Side-chain recognition between a minibinder and a DUF393 protein

A proline set in a helix, with tyrosine and phenylalanine rings around it, marks the binding site on the target, a DUF393 domain-containing protein from Chloroflexota. Beside this nonpolar patch lie strands and loops that offer backbone groups and several charges.

Target sequence: MAKNKIVFYDHNCKICTCFAVWMSKRTNYWRFYPNDLQTVESLGFVIDQNTLATKIVVYDKKLFFGGIAILNIFAKSGGILGFLSKFFLLLKFLYPIYFLGYYLFSKNRSKFGFLIKYLNC

Starting binder, 70 residues: SPFSPEEQRRFNRQLRGQREWGAMANDIARKLDAALAAFGRGDFDEAARIARELLGERAAMHEIIMRMAQ

In silico complex, binder last:
Amino acid sequence: MAKNKIVFYDHNCKICTCFAVWMSKRTNYWRFYPNDLQTVESLGFVIDQNTLATKIVVYDKKLFFGGIAILNIFAKSGGILGFLSKFFLLLKFLYPIYFLGYYLFSKNRSKFGFLIKYLNC
Amino acid sequence: SPFSPEEQRRFNRQLRGQREWGAMANDIARKLDAALAAFGRGDFDEAARIARELLGERAAMHEIIMRMAQ
Repeated sequence: MAKNKIVFYDHNCKICTCFAVWMSKRTNYWRFYPNDLQTVESLGFVIDQNTLATKIVVYDKKLFFGGIAILNIFAKSGGILGFLSKFFLLLKFLYPIYFLGYYLFSKNRSKFGFLIKYLNC
Repeated sequence: SPFSPEEQRRFNRQLRGQREWGAMANDIARKLDAALAAFGRGDFDEAARIARELLGERAAMHEIIMRMAQ
């Protein structure tokens, strides 16, 4: 159905919203939606609120979460970030590091406010 | 639902794996904080004990993540 290529981002997170806006300028591959339960359900997904509240969720034929979701977003954006992301997705033995890295960055979001300036949000 | 029964089973498997990962990530974070605190006060035996506990969780972490990635 026409519901592939979806990113659910935390609209209450300034960095996360900035990332969605910035990525939307880089590529037309992804459709970005806020991760509120009403929006997610209106698109036909049944995803628990705790999952939505704690990590980014991506759909492209299957669900991706956290660090793997981020790599999949970049993989379709082109450029050197796209190439590197595709390469890292082949290294499945590193997946635990990708998930843990996302968790740690997500826990410390407030410390990365400088990225808003860099991304021109 | 616009998804087939097979797709829904895959989503449920992925969501279950994600919830299990969330619990493990919290446990890992607590142990890392404890290990760093032990290291900071010079209790290297305690820091080493916690590091061994983290290594013992590696197989379970791998299984959960592979379940999510499928």

The binder's first helix runs from the target's strand residues Y59, L63 and F65 to its F99, L100 and Y103. The second covers the target's proline, P96, and neighbouring Y95. All structures and binding effects here are computed, and none has been tested by experiment. Each round makes its replacements in the binder, starting from the best design so far.

1. The first replacement is I to Q at position 65, where isoleucine rests on the target's Y95 and P96. This binder is predicted to bind less avidly than the starting design, which is retained. No reliable pose emerges, though lost nonpolar contact may be the cost in this setting.

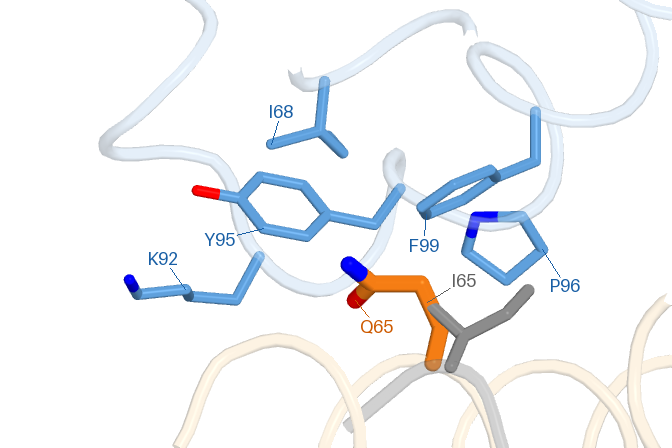
I to Q at position 65 near target Y95 and P96, with the old side chain gray, the new one orange and target residues blue. Each close-up shows one of several predicted models, with close polar atoms joined by dashes; the description keeps to bonds found in a majority of the models.

2. The same isoleucine over the target's Y95 and P96 is changed again, I to H at position 65. Binding is expected to decrease, so the starting design stays. The pose is uncertain, but a polar ring may fit this spot less well than isoleucine.

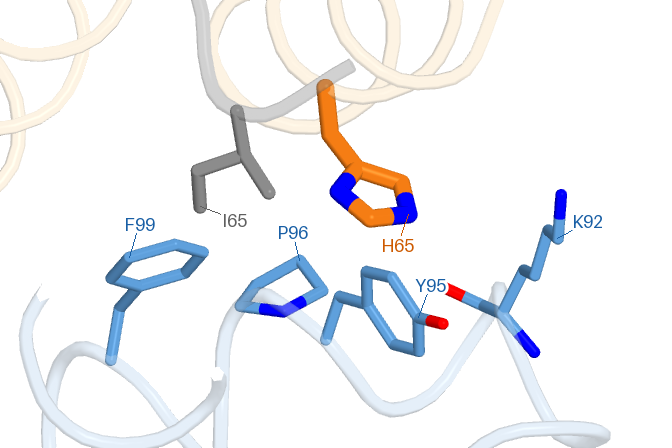
I to H at position 65, laid onto the earlier pose, near target Y95 and P96.

3. F to I at position 11 replaces a ring lying against the target's Y59 and L63. With it applied, predicted binding is enhanced, and the variant becomes the best design so far. Isoleucine keeps both partners, while binder Q14 gains contact with target K62 and binder M66 with target K92. The smaller side chain may let both helices settle more closely.

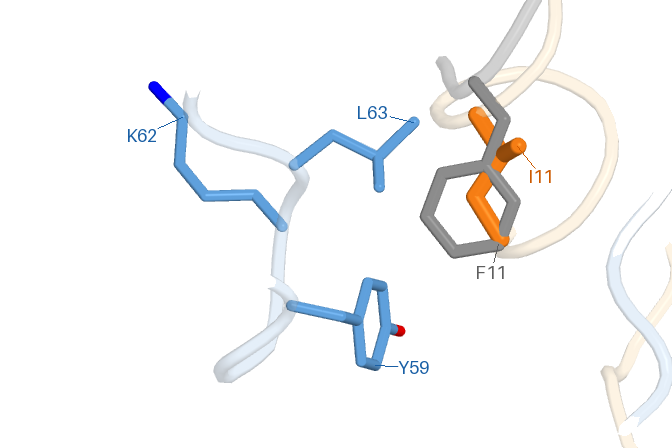
F to I at position 11, with target Y59, K62 and L63.

4. This round pairs P to H at position 2 with R to H at position 19. The proline touches the target's G44, and the arginine forms a salt bridge with its D48. The variant is predicted to bind far less avidly than the best design so far and is dropped. It cannot be placed with confidence. Histidine, short and mostly neutral, would struggle to keep the bridge, but either replacement could be responsible.

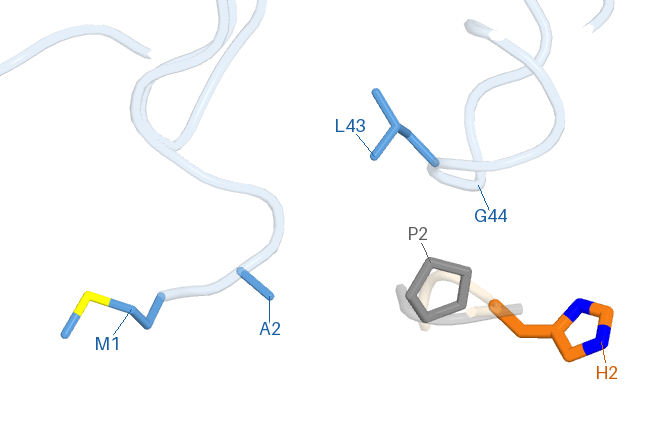
P to H at position 2, with target M1, A2, L43 and G44.

5. R to L at position 58 alters a residue with no lasting target contact. Binding is expected to stay about level, and arginine is kept. Leucine only grazes the target's P96 and L100, and added contacts from binder M61, M66 and M68 bring no evident benefit.

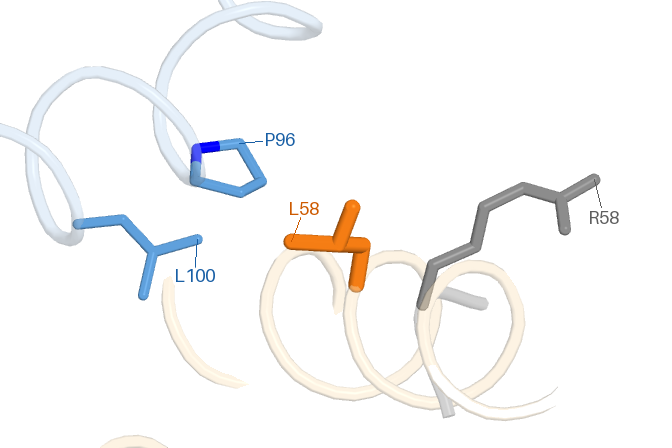
R to L at position 58, with target P96 and L100.

6. Q to L at position 14 comes with L to A at position 15. The glutamine touches the target's K62 and L63 and hydrogen-bonds to the L63 backbone, while the leucine meets its I47, L63 and F65. With both applied, predicted binding is greatly reduced, and neither is kept. No dependable pose results. The pair removes a hydrogen-bonding group and nonpolar bulk, and their costs cannot be separated.

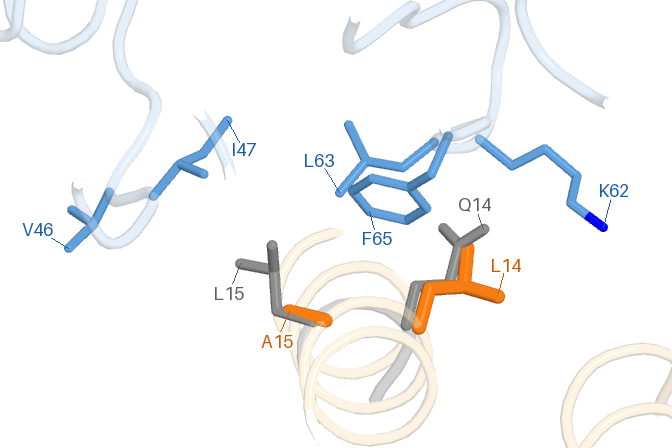
Q to L at position 14 and L to A at position 15, laid onto the earlier pose, near target I47, L63 and F65.

7. Q to L at position 14 now accompanies W to L at position 21. The glutamine bonds to the target's L63 backbone, and the tryptophan covers its F99 and L100. This binder is predicted to bind far less avidly than the best design so far and is set aside. Its placement is unresolved. Suspicion falls on position 14, shared with the previous round, though neither round isolates it.

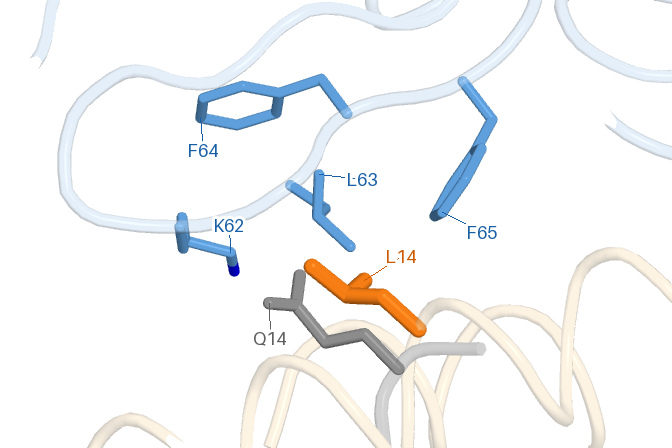
Q to L at position 14, laid onto the earlier pose, near target K62, L63 and F65.

8. I to F at position 28 enlarges a side chain that has no consistent partner on the target. Binding is expected to remain much the same, so isoleucine stays. The ring reaches the target's L100, apparently adding too little to matter.

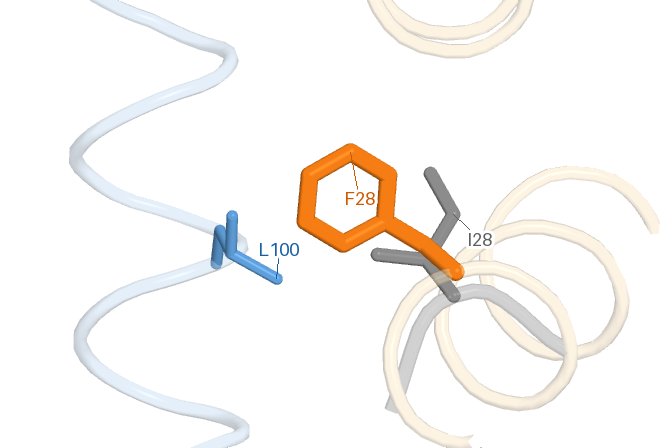
I to F at position 28, with target L100.

9. G to D at position 22 puts a charge where glycine makes no regular target contact. With it applied, modelled binding is enhanced, and the replacement is carried forward. Aspartate forms a salt bridge with the target's K55, which probably outweighs the packing lost between binder N26 and target Y103.

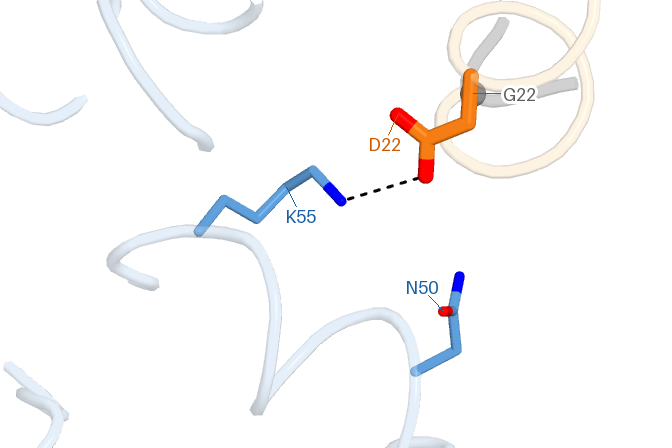
G to D at position 22, with target N50 and K55.

10. A to Q at position 29 lengthens a residue that just brushes the target's Y103, L104 and K107. The variant is predicted to bind about as avidly as the best design so far and is not adopted. Glutamine leans on target Y103, perhaps too near the rim of the site to help.

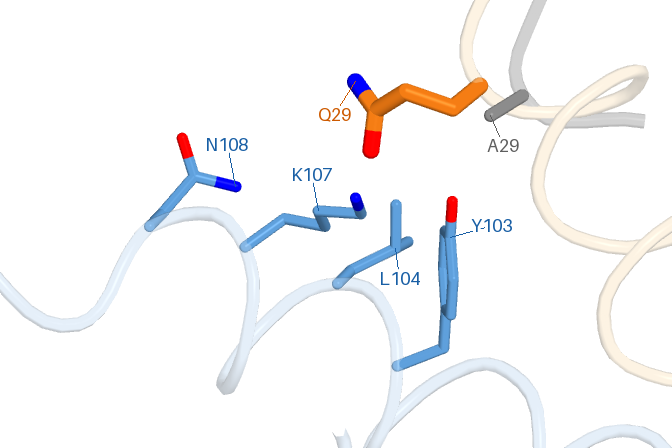
A to Q at position 29, with target Y103, L104 and K107.

11. Q to L at position 14 is made alone. Here the glutamine touches the target's L63 and F65 and bonds to the L63 backbone. Binding is expected to fall sharply, so glutamine remains. There is no trustworthy pose, but this replacement alone suffices for a large loss. Leucine has similar bulk and no side-chain amide, which points to the hydrogen bond as the important feature.

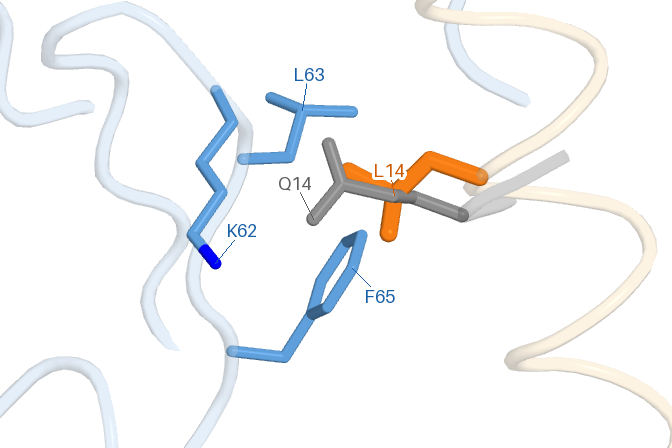
Q to L at position 14, laid onto the earlier pose, beside target K62, L63 and F65.

12. L to I at position 32 moves the branch point of a side chain with no stable hold on the target. Predicted binding is roughly maintained, and leucine is kept. Isoleucine finds no steady partner either.

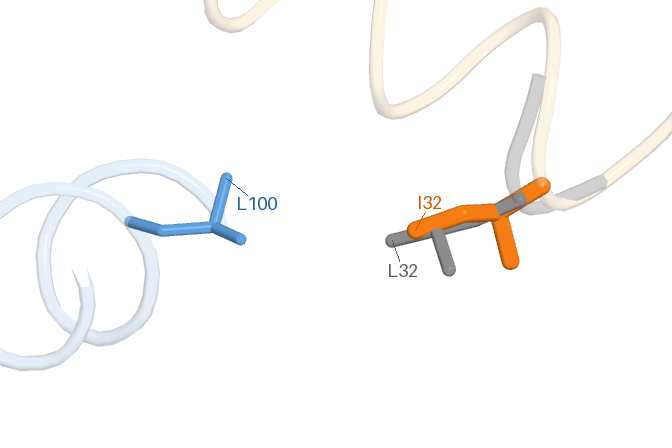
L to I at position 32, with target L100.

13. L to M at position 32 gives the same unengaged site a more flexible chain. This binder is expected to bind about as avidly as the best design so far, which stands. Methionine also makes no lasting contact, suggesting that the position lies outside the working interface.

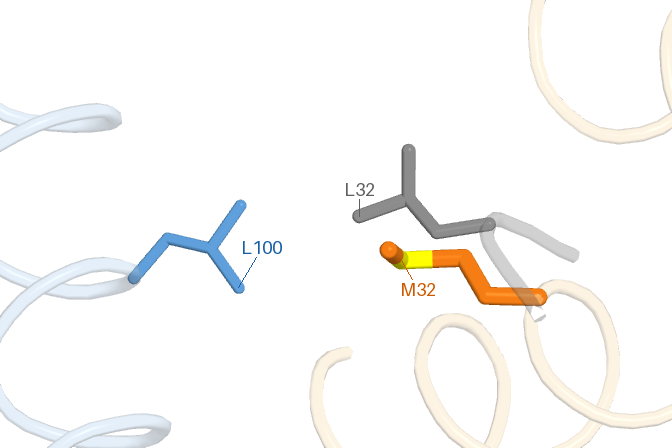
L to M at position 32, with target L100.

14. E to Y at position 7 is combined with M to V at position 68. The glutamate forms a salt bridge with the target's K3, and the methionine lies against its F99. Binding is expected to decrease steeply, and both replacements are discarded. The model settles on no clear pose. Tyrosine gives up the charge, while valine is shorter and less suited to a helix, so either could contribute.

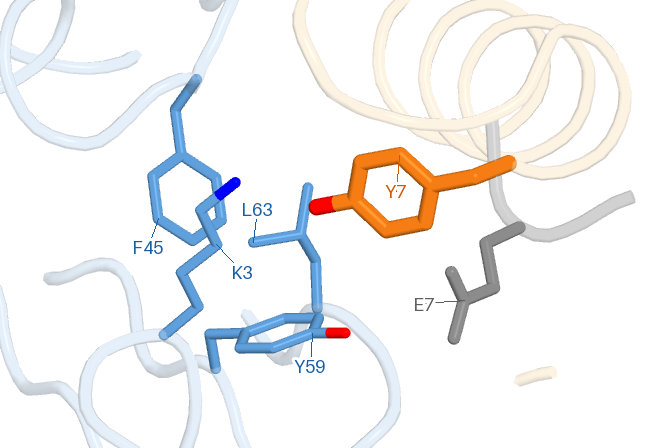
E to Y at position 7, with target K3, F45, Y59 and L63.

15. W to L at position 21 is made alone, with the tryptophan now spanning the target's P96, F99 and L100. Predicted binding is enhanced, making this the best design so far. Of those partners, leucine keeps only F99. Binder A25 gains contact with target F99 as binder I65 and M68 lose it, and binder R58 now touches target P96 and hydrogen-bonds to the target's F93 backbone. Removing the bulky ring seems to let the helices reseat, and the loss in round 7 probably stems from position 14.

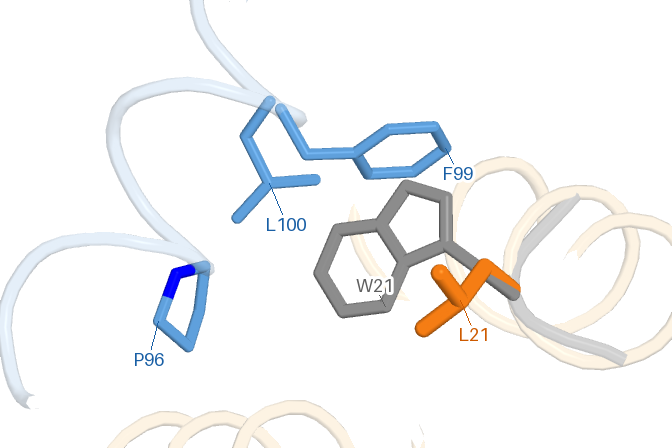
W to L at position 21, with target P96, F99 and L100.

16. Q to M at position 18 replaces a residue lying against the target's K55 and F65. The variant is predicted to bind about as avidly as the best design so far, so glutamine stays. Methionine keeps both contacts and adds target F99, while binder F3 meets target G44. Either long, uncharged side chain appears adequate.

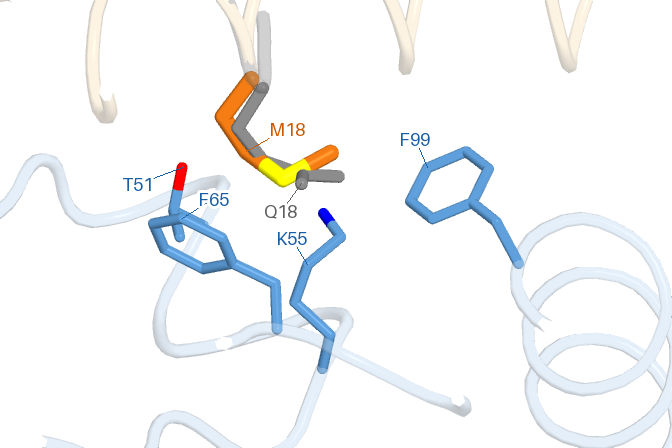
Q to M at position 18, with target K55, F65 and F99.

17. M to F at position 61 is paired with H to D at position 62. The methionine touches the target's P96, F99 and L100, and the histidine its F93 and P96. Binding is expected to decrease, and the pair is rejected. Phenylalanine retains methionine's partners, but aspartate leaves F93 and scarcely reaches P96, and binder M66 loses target K92. This suggests thinner packing around position 62, although neither replacement is tested alone.

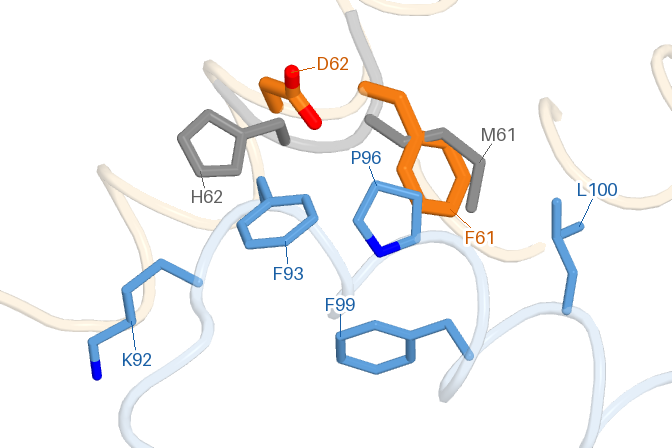
M to F at position 61 and H to D at position 62, with target F93, P96, F99 and L100.

18. N to P at position 26 comes with I to Q at position 65. The asparagine hydrogen-bonds to the target's Y103, and the isoleucine contacts its I68, Y95 and P96. With both applied, predicted binding is enhanced, and both are carried forward. Proline only skims target Y103, while glutamine stays against target Y95 and P96 and adds a hydrogen bond to the Y95 backbone. That bond may help, yet the same glutamine is unfavourable in round 1. Its value may depend on the proline or on the intervening replacements, so neither member of the pair can take sole credit.

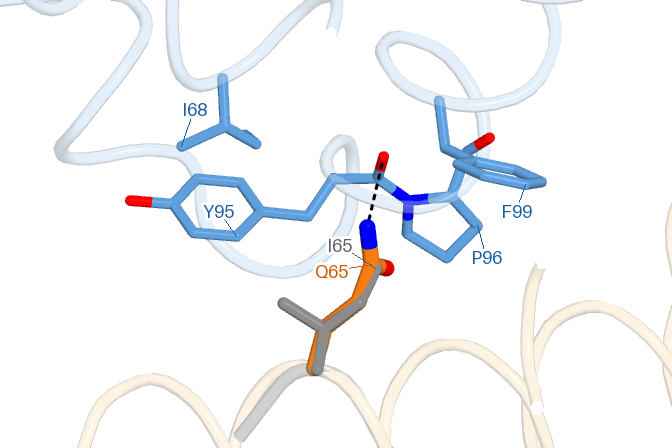
I to Q at position 65, with target I68, Y95, P96 and F99.

19. Q to Y at position 70 changes the binder's terminal residue, which has no persistent target contact. This binder is predicted to bind about as avidly as the best design so far and is not adopted. Tyrosine meets the target's F64, I68 and Y95, hydrogen-bonds to its F65 backbone, and bonds through its own backbone to target K92. These added contacts do not explain the level outcome.

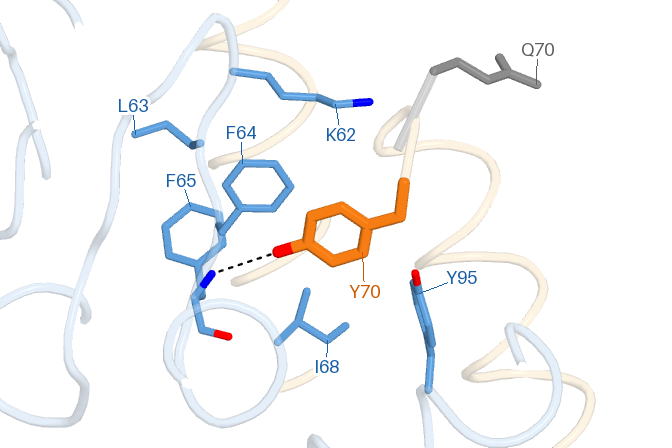
Q to Y at position 70, with the old binder laid onto the new pose, near target F64, F65, I68 and Y95.

The best design overall is that of round 18, which is predicted to bind far better than the start. It carries F to I at position 11, W to L at position 21, G to D at position 22, N to P at position 26 and I to Q at position 65, and its interface is modelled with confidence.

Final binder: SPFSPEEQRRINRQLRGQRELDAMAPDIARKLDAALAAFGRGDFDEAARIARELLGERAAMHEIQMRMAQ

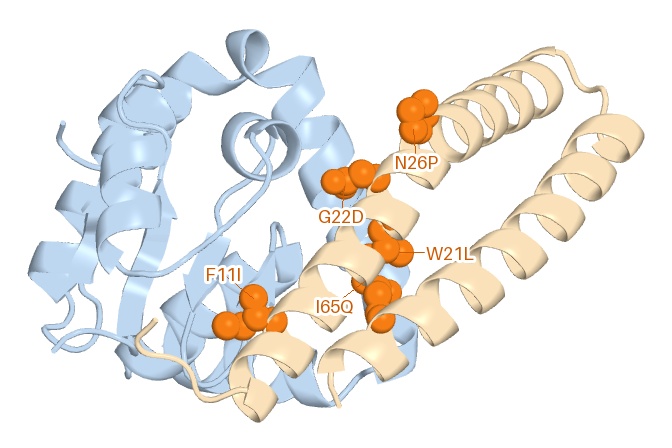
The whole final complex, with the target pale blue, the binder pale orange and side chains that differ from the start as orange spheres.

Against this target, the predictions favour moderately sized nonpolar side chains flanked by well-placed polar groups. On the binder's first helix, the clearest preferences are glutamine at position 14, bonding to the target's L63 backbone, and aspartate at position 22, opposite its K55. Isoleucine at position 11 and leucine at position 21 are preferred to the larger aromatic residues. Binder L15 and M68 add nonpolar contact, and binder E7 and R19 pair with target K3 and D48. These four seem worth keeping, although the evidence comes only from paired replacements.

Around the target's P96, the favoured binder presents M61, H62 and Q65, the last supported only alongside P26 and the earlier retained replacements. Extra contact from positions 18, 28, 29, 58 or 70 brings no clear predicted gain. The changes to avoid are removing the amide at position 14 and, less certainly, giving up the salt bridges, shrinking the side chains at positions 15 and 68, or placing a short acid at position 62 against the target's nonpolar patch.